The target was a MarR family transcriptional regulator from Pseudonocardiaceae: MRLPHRSPLEALYEIVTTTTRGAEPALDALGLTMPTVYVLWAIDPDEPPPTMKAISERIDSTKSNLTFTTERLVELGYLTRTEDPSNRRFRVLALTPEGREAREAALAALDAACPLRKLGRKQLDQLFALLDHTLDD

The starting binder was a nanobody, numbered sequentially along its chain: EVQLVESGGGLVQPGGSLRLSCVGSGRTASANFHGWYRQAPGQEPEFLARIGKSDTTFYADSVKGRFTISRDLAKSTVYLQMDYLKPEDTAVYYCNAFNAKTQENAWGQGTQVTVSS

Predicted structure:
């Protein structure tokens, strides 16, 4: 898709769609779609496994949508669902070793396909500051 | 660019077995996600099986229980054991190798499998 870039909104839309399209071959090789990637992205591998509720809040997903995407990731061998040791009523989402690698590869593919990689570090820091400002409450 | 080379296709009777091999070299020799796909004439490509770095496997429902993916990383070779073959399995079979670290994504030229009485 190529739109006339008359506004920041049009540029952002093209950046997102270009990024997603460019990553598709790698995502397909991993058995992933963007909904499953969002779940993997929301899990921080350096923190204790989050609850389903925490992930639902991070990605603004309905419980039914998250259940579906999570079941797919378990079938693929990228996640396990286990009981929260501190509260057996809740399930936590843990990355498997394969899931950690798939997550890293998926995010790297998105980064490689993203047109923002053309910017230098200073430009990216400036851009982030502007975007972060707009996302503040 | 180094390509993957499939072999082991051929003609087999229904109910028979075949073992496909896929040999990689160069950068594809270090790939850690491998898959098998097939395409029959006039149809979209179909995913069959995937194996990851930890040997975790995943199968399409259409072949689960009949096909087995495996590999020998020392030989840079991926295998697809196909049992209980049906006429519907007739297709060109392709292997895929994806290197998660370098993002290289490679395909073979394909090998024909024909299941006919």
């Amino acid at each position: 898709m190529r739109l006339p870039h008359r506004s920041p909104l049009e540029a952002l839309y093209e950046i997102v769609t270009t990024t997603t399209r460019g990553a598709e071959p790698a995502l397909d090789a991993l058995g992933l779609t963007m909904p499953t990637v969002y779940v993997l992205w929301a899990i921080d591998p350096d923190e204790p496994p989050p609850t389903m509720k925490a992930i639902s809040e991070r990605i603004d997903s309905t419980k039914s949508n998250l259940t579906f995407t999570t079941e797919r990731l378990v079938e693929l061998g990228y996640l396990t669902r286990t009981e929260d040791p501190s509260n057996r009523r809740f399930r936590v989402l843990a990355l498997t070793p394969e899931g950690r690698e798939a997550r890293e590869a998926a995010l790297a593919a998105l980064d490689a396909a993203c047109p923002l990689r053309k910017l230098g570090r200073k430009q990216l820091d400036q851009l982030f500051a502007l975007l972060d400002h707009t996302l503040d409450d | 660019e180094v390509q993957l080379v499939e072999s082991g296709g051929g003609l087999v009777q229904p109910g028979g077995s075949l073992r496909l091999s896929c040999v990689g070299s160069g950068r594809t020799a270090s790939a850690n996600f491998h898959g098998w796909y097939r395409q029959a004439p006039g149809q979209e490509p179909e995913f069959l099986a995937r194996i990851g770095k930890s040997d975790t496997t995943f199968y399409a429902d259409s072949v689960k229980g009949r096909f087995t993916i495996s590999r020998d990383l020392a030989k840079s070779t991926v295998y697809l054991q196909m049992d209980y073959l049906k006429p519907e399995d007739t297709a060109v079979y392709y292997c895929n190798a994806f290197n998660a670290k370098t993002q290289e994504n490679a395909w073979g030229q394909g090998t024909q499998v024909t299941v006919s009485s």

All structures were modeled, and every effect on binding is a prediction rather than a measurement.

The first variant carried K53I+T56S+F58Y. Binder Lys53 had made a backbone hydrogen bond to target Glu98, Thr56 had grazed target Leu76, Gly77 and Glu98, and Phe58 had rested on target Arg72, Glu75 and Leu76. The variant was predicted to bind more avidly than the start and became the template, the design on which further swaps were made. Ile53 kept the bond and packed against target Glu98 and Glu101, Ser56 met Glu98, and Tyr58 retained Glu75 and Leu76. Binder Lys101 gained a salt bridge to target Glu101, while binder Asn32 lost its hydrogen bond there. Closer CDR2 packing may have helped, but no swap could be credited alone.

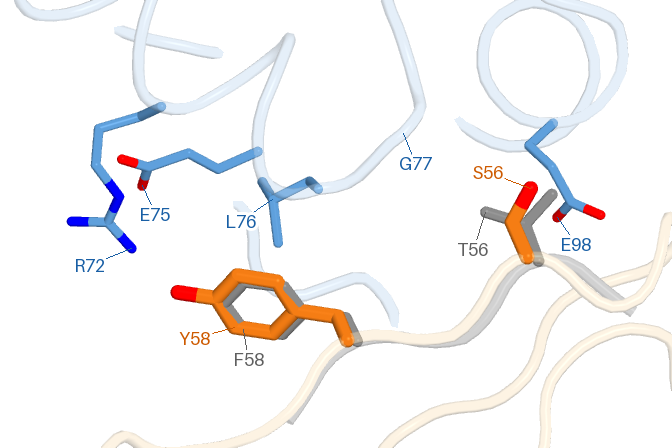
F58Y and T56S near target Arg72, Glu75, Leu76 and Glu98, with old side chains gray, new ones orange and target residues blue. Throughout, dashed lines are the polar contacts of just the one model drawn; the text counts only contacts that most of the models share.

In Y58L+F98L+N105Y, binder Tyr58 had contacted target Glu75 and Leu76, Phe98 had covered target Ala26, Ala29, Leu30 and Ala105, and Asn105 had hydrogen-bonded to the target Pro25 backbone. The swaps rendered the binder far less potent in predicted binding. No reliable complex emerged, perhaps because leucines could not replace the broad rings, or because tyrosine crowded the site.

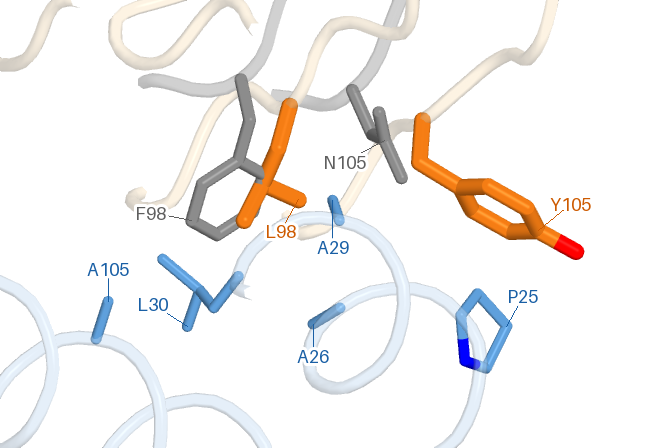
F98L and N105Y near target Pro25, Ala26, Ala29, Leu30 and Ala105.

N32S shortened a CDR1 residue that had only brushed target Glu101. In a phrase, the computed outcome was much worse. The binder could not be placed with confidence, a result that so faint a contact did not explain.

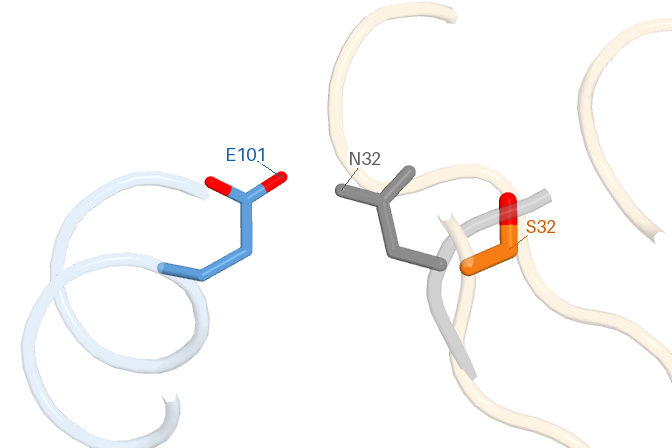
N32S beside target Glu101.

A29L+A31G replaced two CDR1 alanines that had no stable contact with the target. The change helped predicted binding, and this variant became the template. Neither new residue engaged the target steadily, but binder Phe33 now packed against target Glu98, to which binder Asp55 and Ser56 gained backbone hydrogen bonds. Binder Ile53 lost its packing there, and Asn105 its bond to target Pro25. The benefit was probably indirect, through altered loop shape.

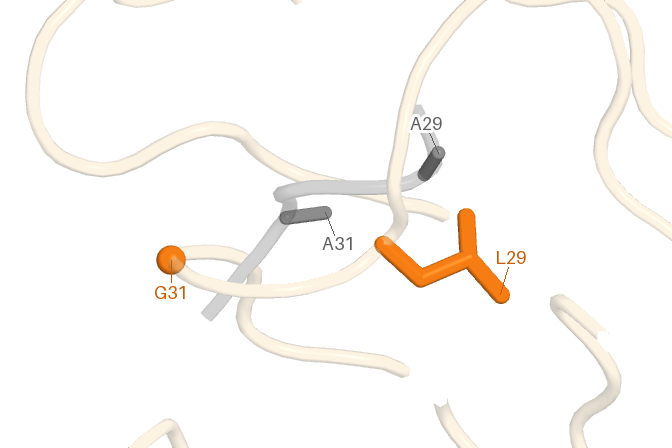
A29L and A31G, with no target residue close enough to be drawn.

N105A removed a CDR3 amide that now only skimmed target Pro25 and Ala29. The key finding was that it greatly weakened the modeled interaction. Alanine made similarly faint contacts, but binder Phe33 lost target Tyr78 and Ala102, and binder Arg50 lost its bond to the target Asp28 backbone. The asparagine may therefore have helped seat the wider interface.

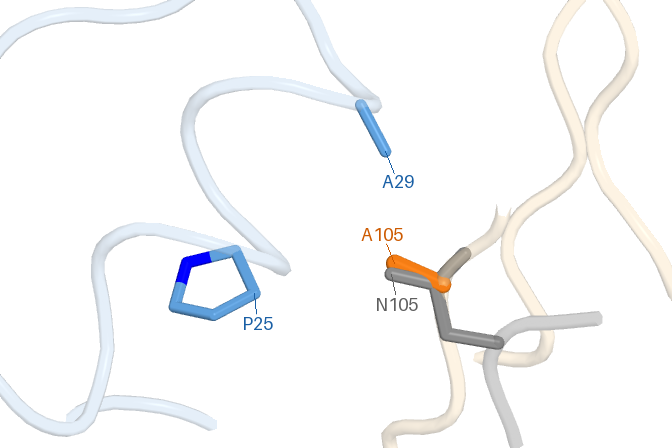
N105A near target Pro25 and Ala29.

F98Y added a hydroxyl to the CDR3 ring that lay against target Ala26, Ala29 and Leu30. Bearing this swap, the binder was expected to bind less strongly. Tyrosine kept those contacts, but binder Gln103 lost its hydrogen bond to the target Ala105 backbone and its packing against Ala109. Accommodating a polar group at this nonpolar patch may have shifted the loop.

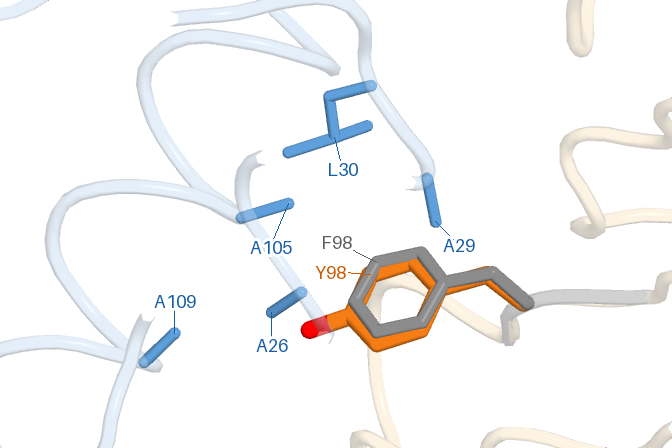
F98Y among target Ala26, Ala29, Leu30, Ala105 and Ala109.

In F33T+G52H, binder Phe33 had nestled among target Leu30, Tyr78, Glu98, Glu101 and Ala102, while Gly52 had scarcely reached target Glu98. The variant was predicted to bind far less avidly than the template and had no dependable binding orientation. Loss of the ring, crowding by histidine, or both could have been responsible.

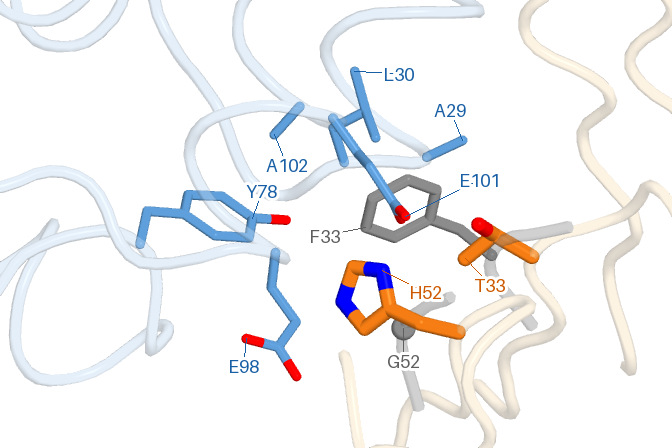
F33T and G52H near target Leu30, Tyr78, Glu98, Glu101 and Ala102.

F33V+I53K replaced the same ring together with binder Ile53, which had bonded through its backbone to target Glu98 and leaned on Glu101. The pair left the binder much less potent in computed binding, without a credible docked structure. Because lysine had been compatible with the starting complex, suspicion fell on valine, which is hydrophobic but probably too small to replace phenylalanine.

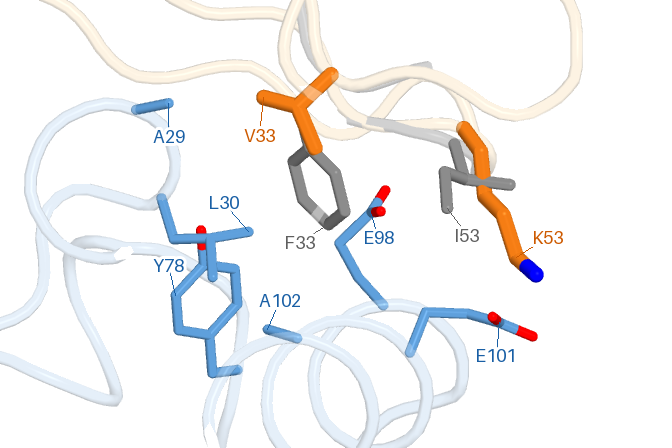
F33V and I53K, laid onto the earlier design's pose, near target Leu30, Tyr78, Glu98 and Glu101.

S54H altered a CDR2 serine that had packed against target Glu98 and made a backbone hydrogen bond to it. In a word, the predicted result was better, and the variant became the template. His54 preserved both interactions and also reached target Pro97, while binder Asn105 regained its bond to target Pro25 and Gln103 lost contact with target Ala108. The imidazole likely offered the proline a packing surface that serine could not.

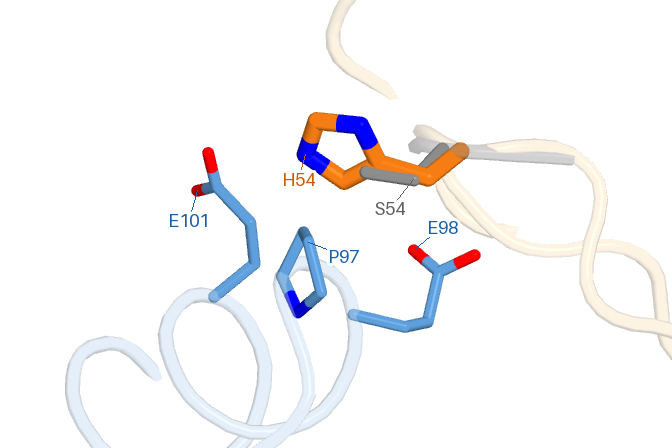
S54H beside target Pro97, Glu98 and Glu101.

In G52Y+S56K, both binder positions had faced target Glu98, Gly52 marginally and Ser56 through packing and both backbone and side-chain hydrogen bonds. The change severely hurt predicted binding, and no trustworthy complex was obtained. Although lysine complements glutamate in charge, the larger side chains may have disrupted the close fit that those bonds required.

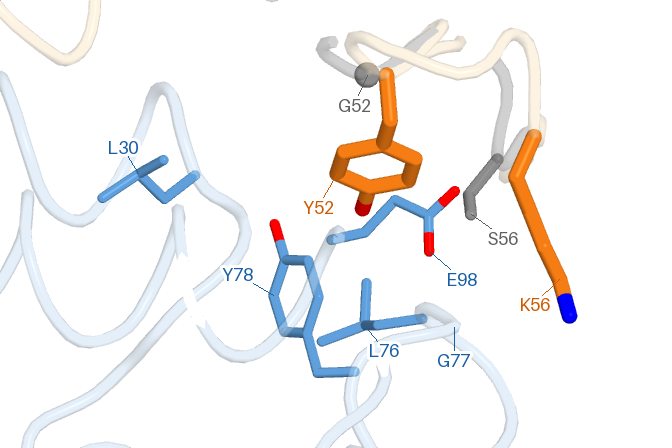
S56K and G52Y near target Leu76, Gly77, Tyr78 and Glu98.

In R50F+I53K+K101R, binder Arg50 had hydrogen-bonded to the backbone of target Asp28 and Ala29 and lain along Ala29 and Leu30. Binder Ile53 had engaged target Glu98 and Glu101, whereas Lys101 no longer had a steady partner. The main point was that the swaps sharply weakened the modeled interaction. The binder sat differently, with Phe50 against target Ala105 and the Lys53 backbone bonded to target Glu101. Losing the arginine's bonds plausibly released the original orientation, although this variant did not isolate that swap.

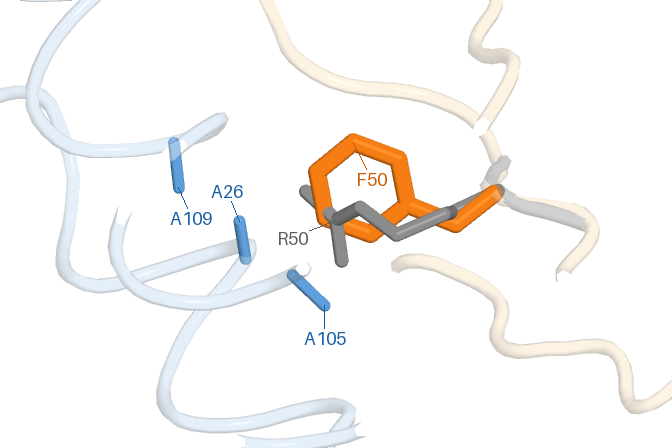
R50F, with the old binder laid onto the new pose, near target Ala26, Ala105 and Ala109.

R50I changed only that arginine, with its contacts to target Asp28, Ala29 and Leu30. With this swap, the binder was expected to bind far less strongly, and its position became uncertain. Isoleucine's side chain cannot donate hydrogen bonds to backbone carbonyls, suggesting that nonpolar packing alone was insufficient here.

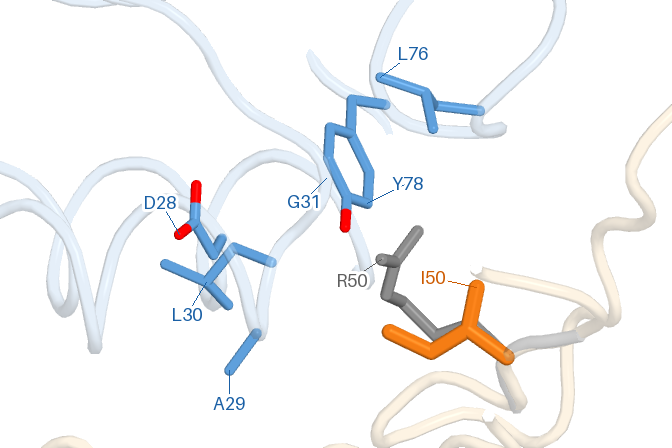
R50I, laid onto the earlier design's pose, near target Asp28, Ala29 and Leu30.

I53V trimmed the binder residue that bonded to target Glu98 and rested on Glu101. The variant was predicted to bind about as avidly as the template, which was retained. Valine kept both contacts, so isoleucine's extra carbon apparently contributed little.

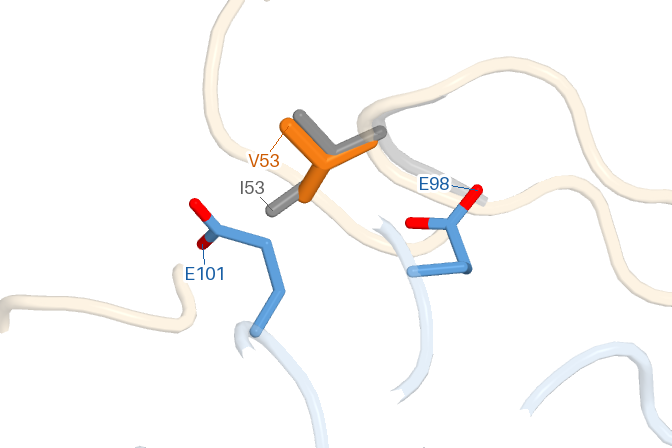
I53V beside target Glu98 and Glu101.

Y58V+F98V+N105F replaced the binder's tyrosine at target Glu75 and Leu76, its phenylalanine at target Ala26, Ala29, Leu30 and Ala105, and its asparagine bonded to target Pro25. These swaps made the binder far less potent in modeled binding. Val58 retained only Leu76, Val98 lost Ala105, and Phe105 traded the hydrogen bond for packing against Pro25 and Ala26. Binder Arg50 also lost its bond to target Asp28, and Asp55 and Ser56 their backbone bonds to target Glu98. The new ring apparently could not offset these losses.

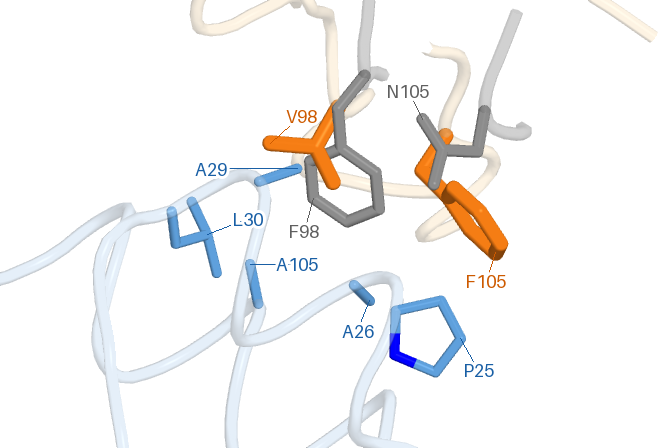
F98V and N105F near target Pro25, Ala26, Ala29, Leu30 and Ala105.

In F33Q+R50D+Y58F, binder Phe33 had filled the site around target Leu30 and Tyr78, Arg50 had held the target Asp28 and Ala29 backbone, and Tyr58 had met target Glu75 and Leu76. The change badly hurt predicted binding and yielded no convincing complex. Phe58 had been tolerated in the starting binder, so the likelier causes were a polar glutamine in the ring's site and an aspartate facing backbone carbonyls.

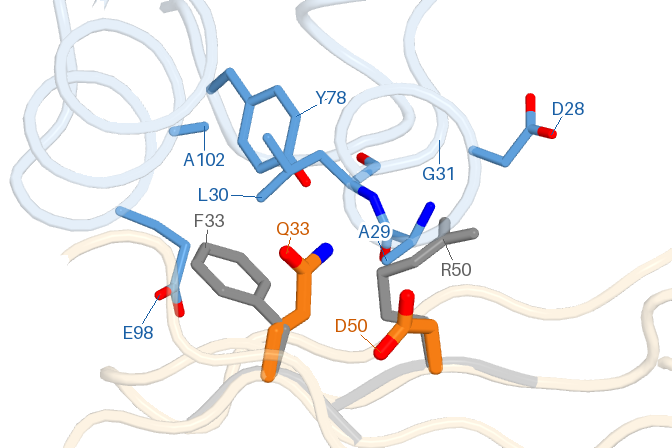
F33Q and R50D, laid onto the earlier design's pose, near target Asp28, Ala29, Leu30 and Tyr78.

The best design carried A29L+A31G+K53I+S54H+T56S+F58Y, had a confidently modeled interface, and was predicted to bind far better than the start: EVQLVESGGGLVQPGGSLRLSCVGSGRTLSGNFHGWYRQAPGQEPEFLARIGIHDSTYYADSVKGRFTISRDLAKSTVYLQMDYLKPEDTAVYYCNAFNAKTQENAWGQGTQVTVSS

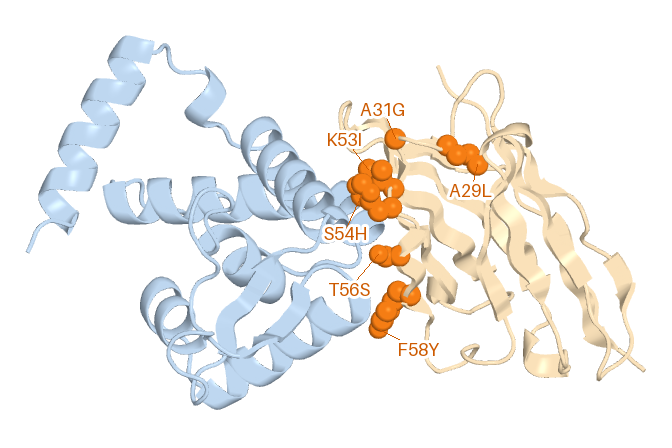
The final complex, with the target pale blue, the binder pale orange and side chains that differ from the start as orange spheres.

Overall, the predictions favored phenylalanines at binder positions 33 and 98, both against target Leu30, with the former reaching Tyr78 and Ala102 and the latter covering Ala26 and Ala29. They also favored side chains that hydrogen-bond to the target backbone: binder Arg50 to Asp28 and Ala29, Gln103 to Ala105, and Asn105 to Pro25. Target Glu98 was best held by the backbone of binder residues 53 to 56, with isoleucine or valine at 53, histidine at 54 and serine at 56. An aromatic residue at binder position 58 suited target Glu75 and Leu76. In CDR1, Asn32 and the Leu29 and Gly31 pair were preferred despite little direct contact.

The predictions argued against removing the polar groups of binder Arg50 or Asn105, shortening Asn32 to serine, or adding a hydroxyl to Phe98. Smaller nonaromatic residues at binder positions 33, 58 and 98, and bulky ones at 52 and 56, were also disfavored, although that evidence came only from combined swaps.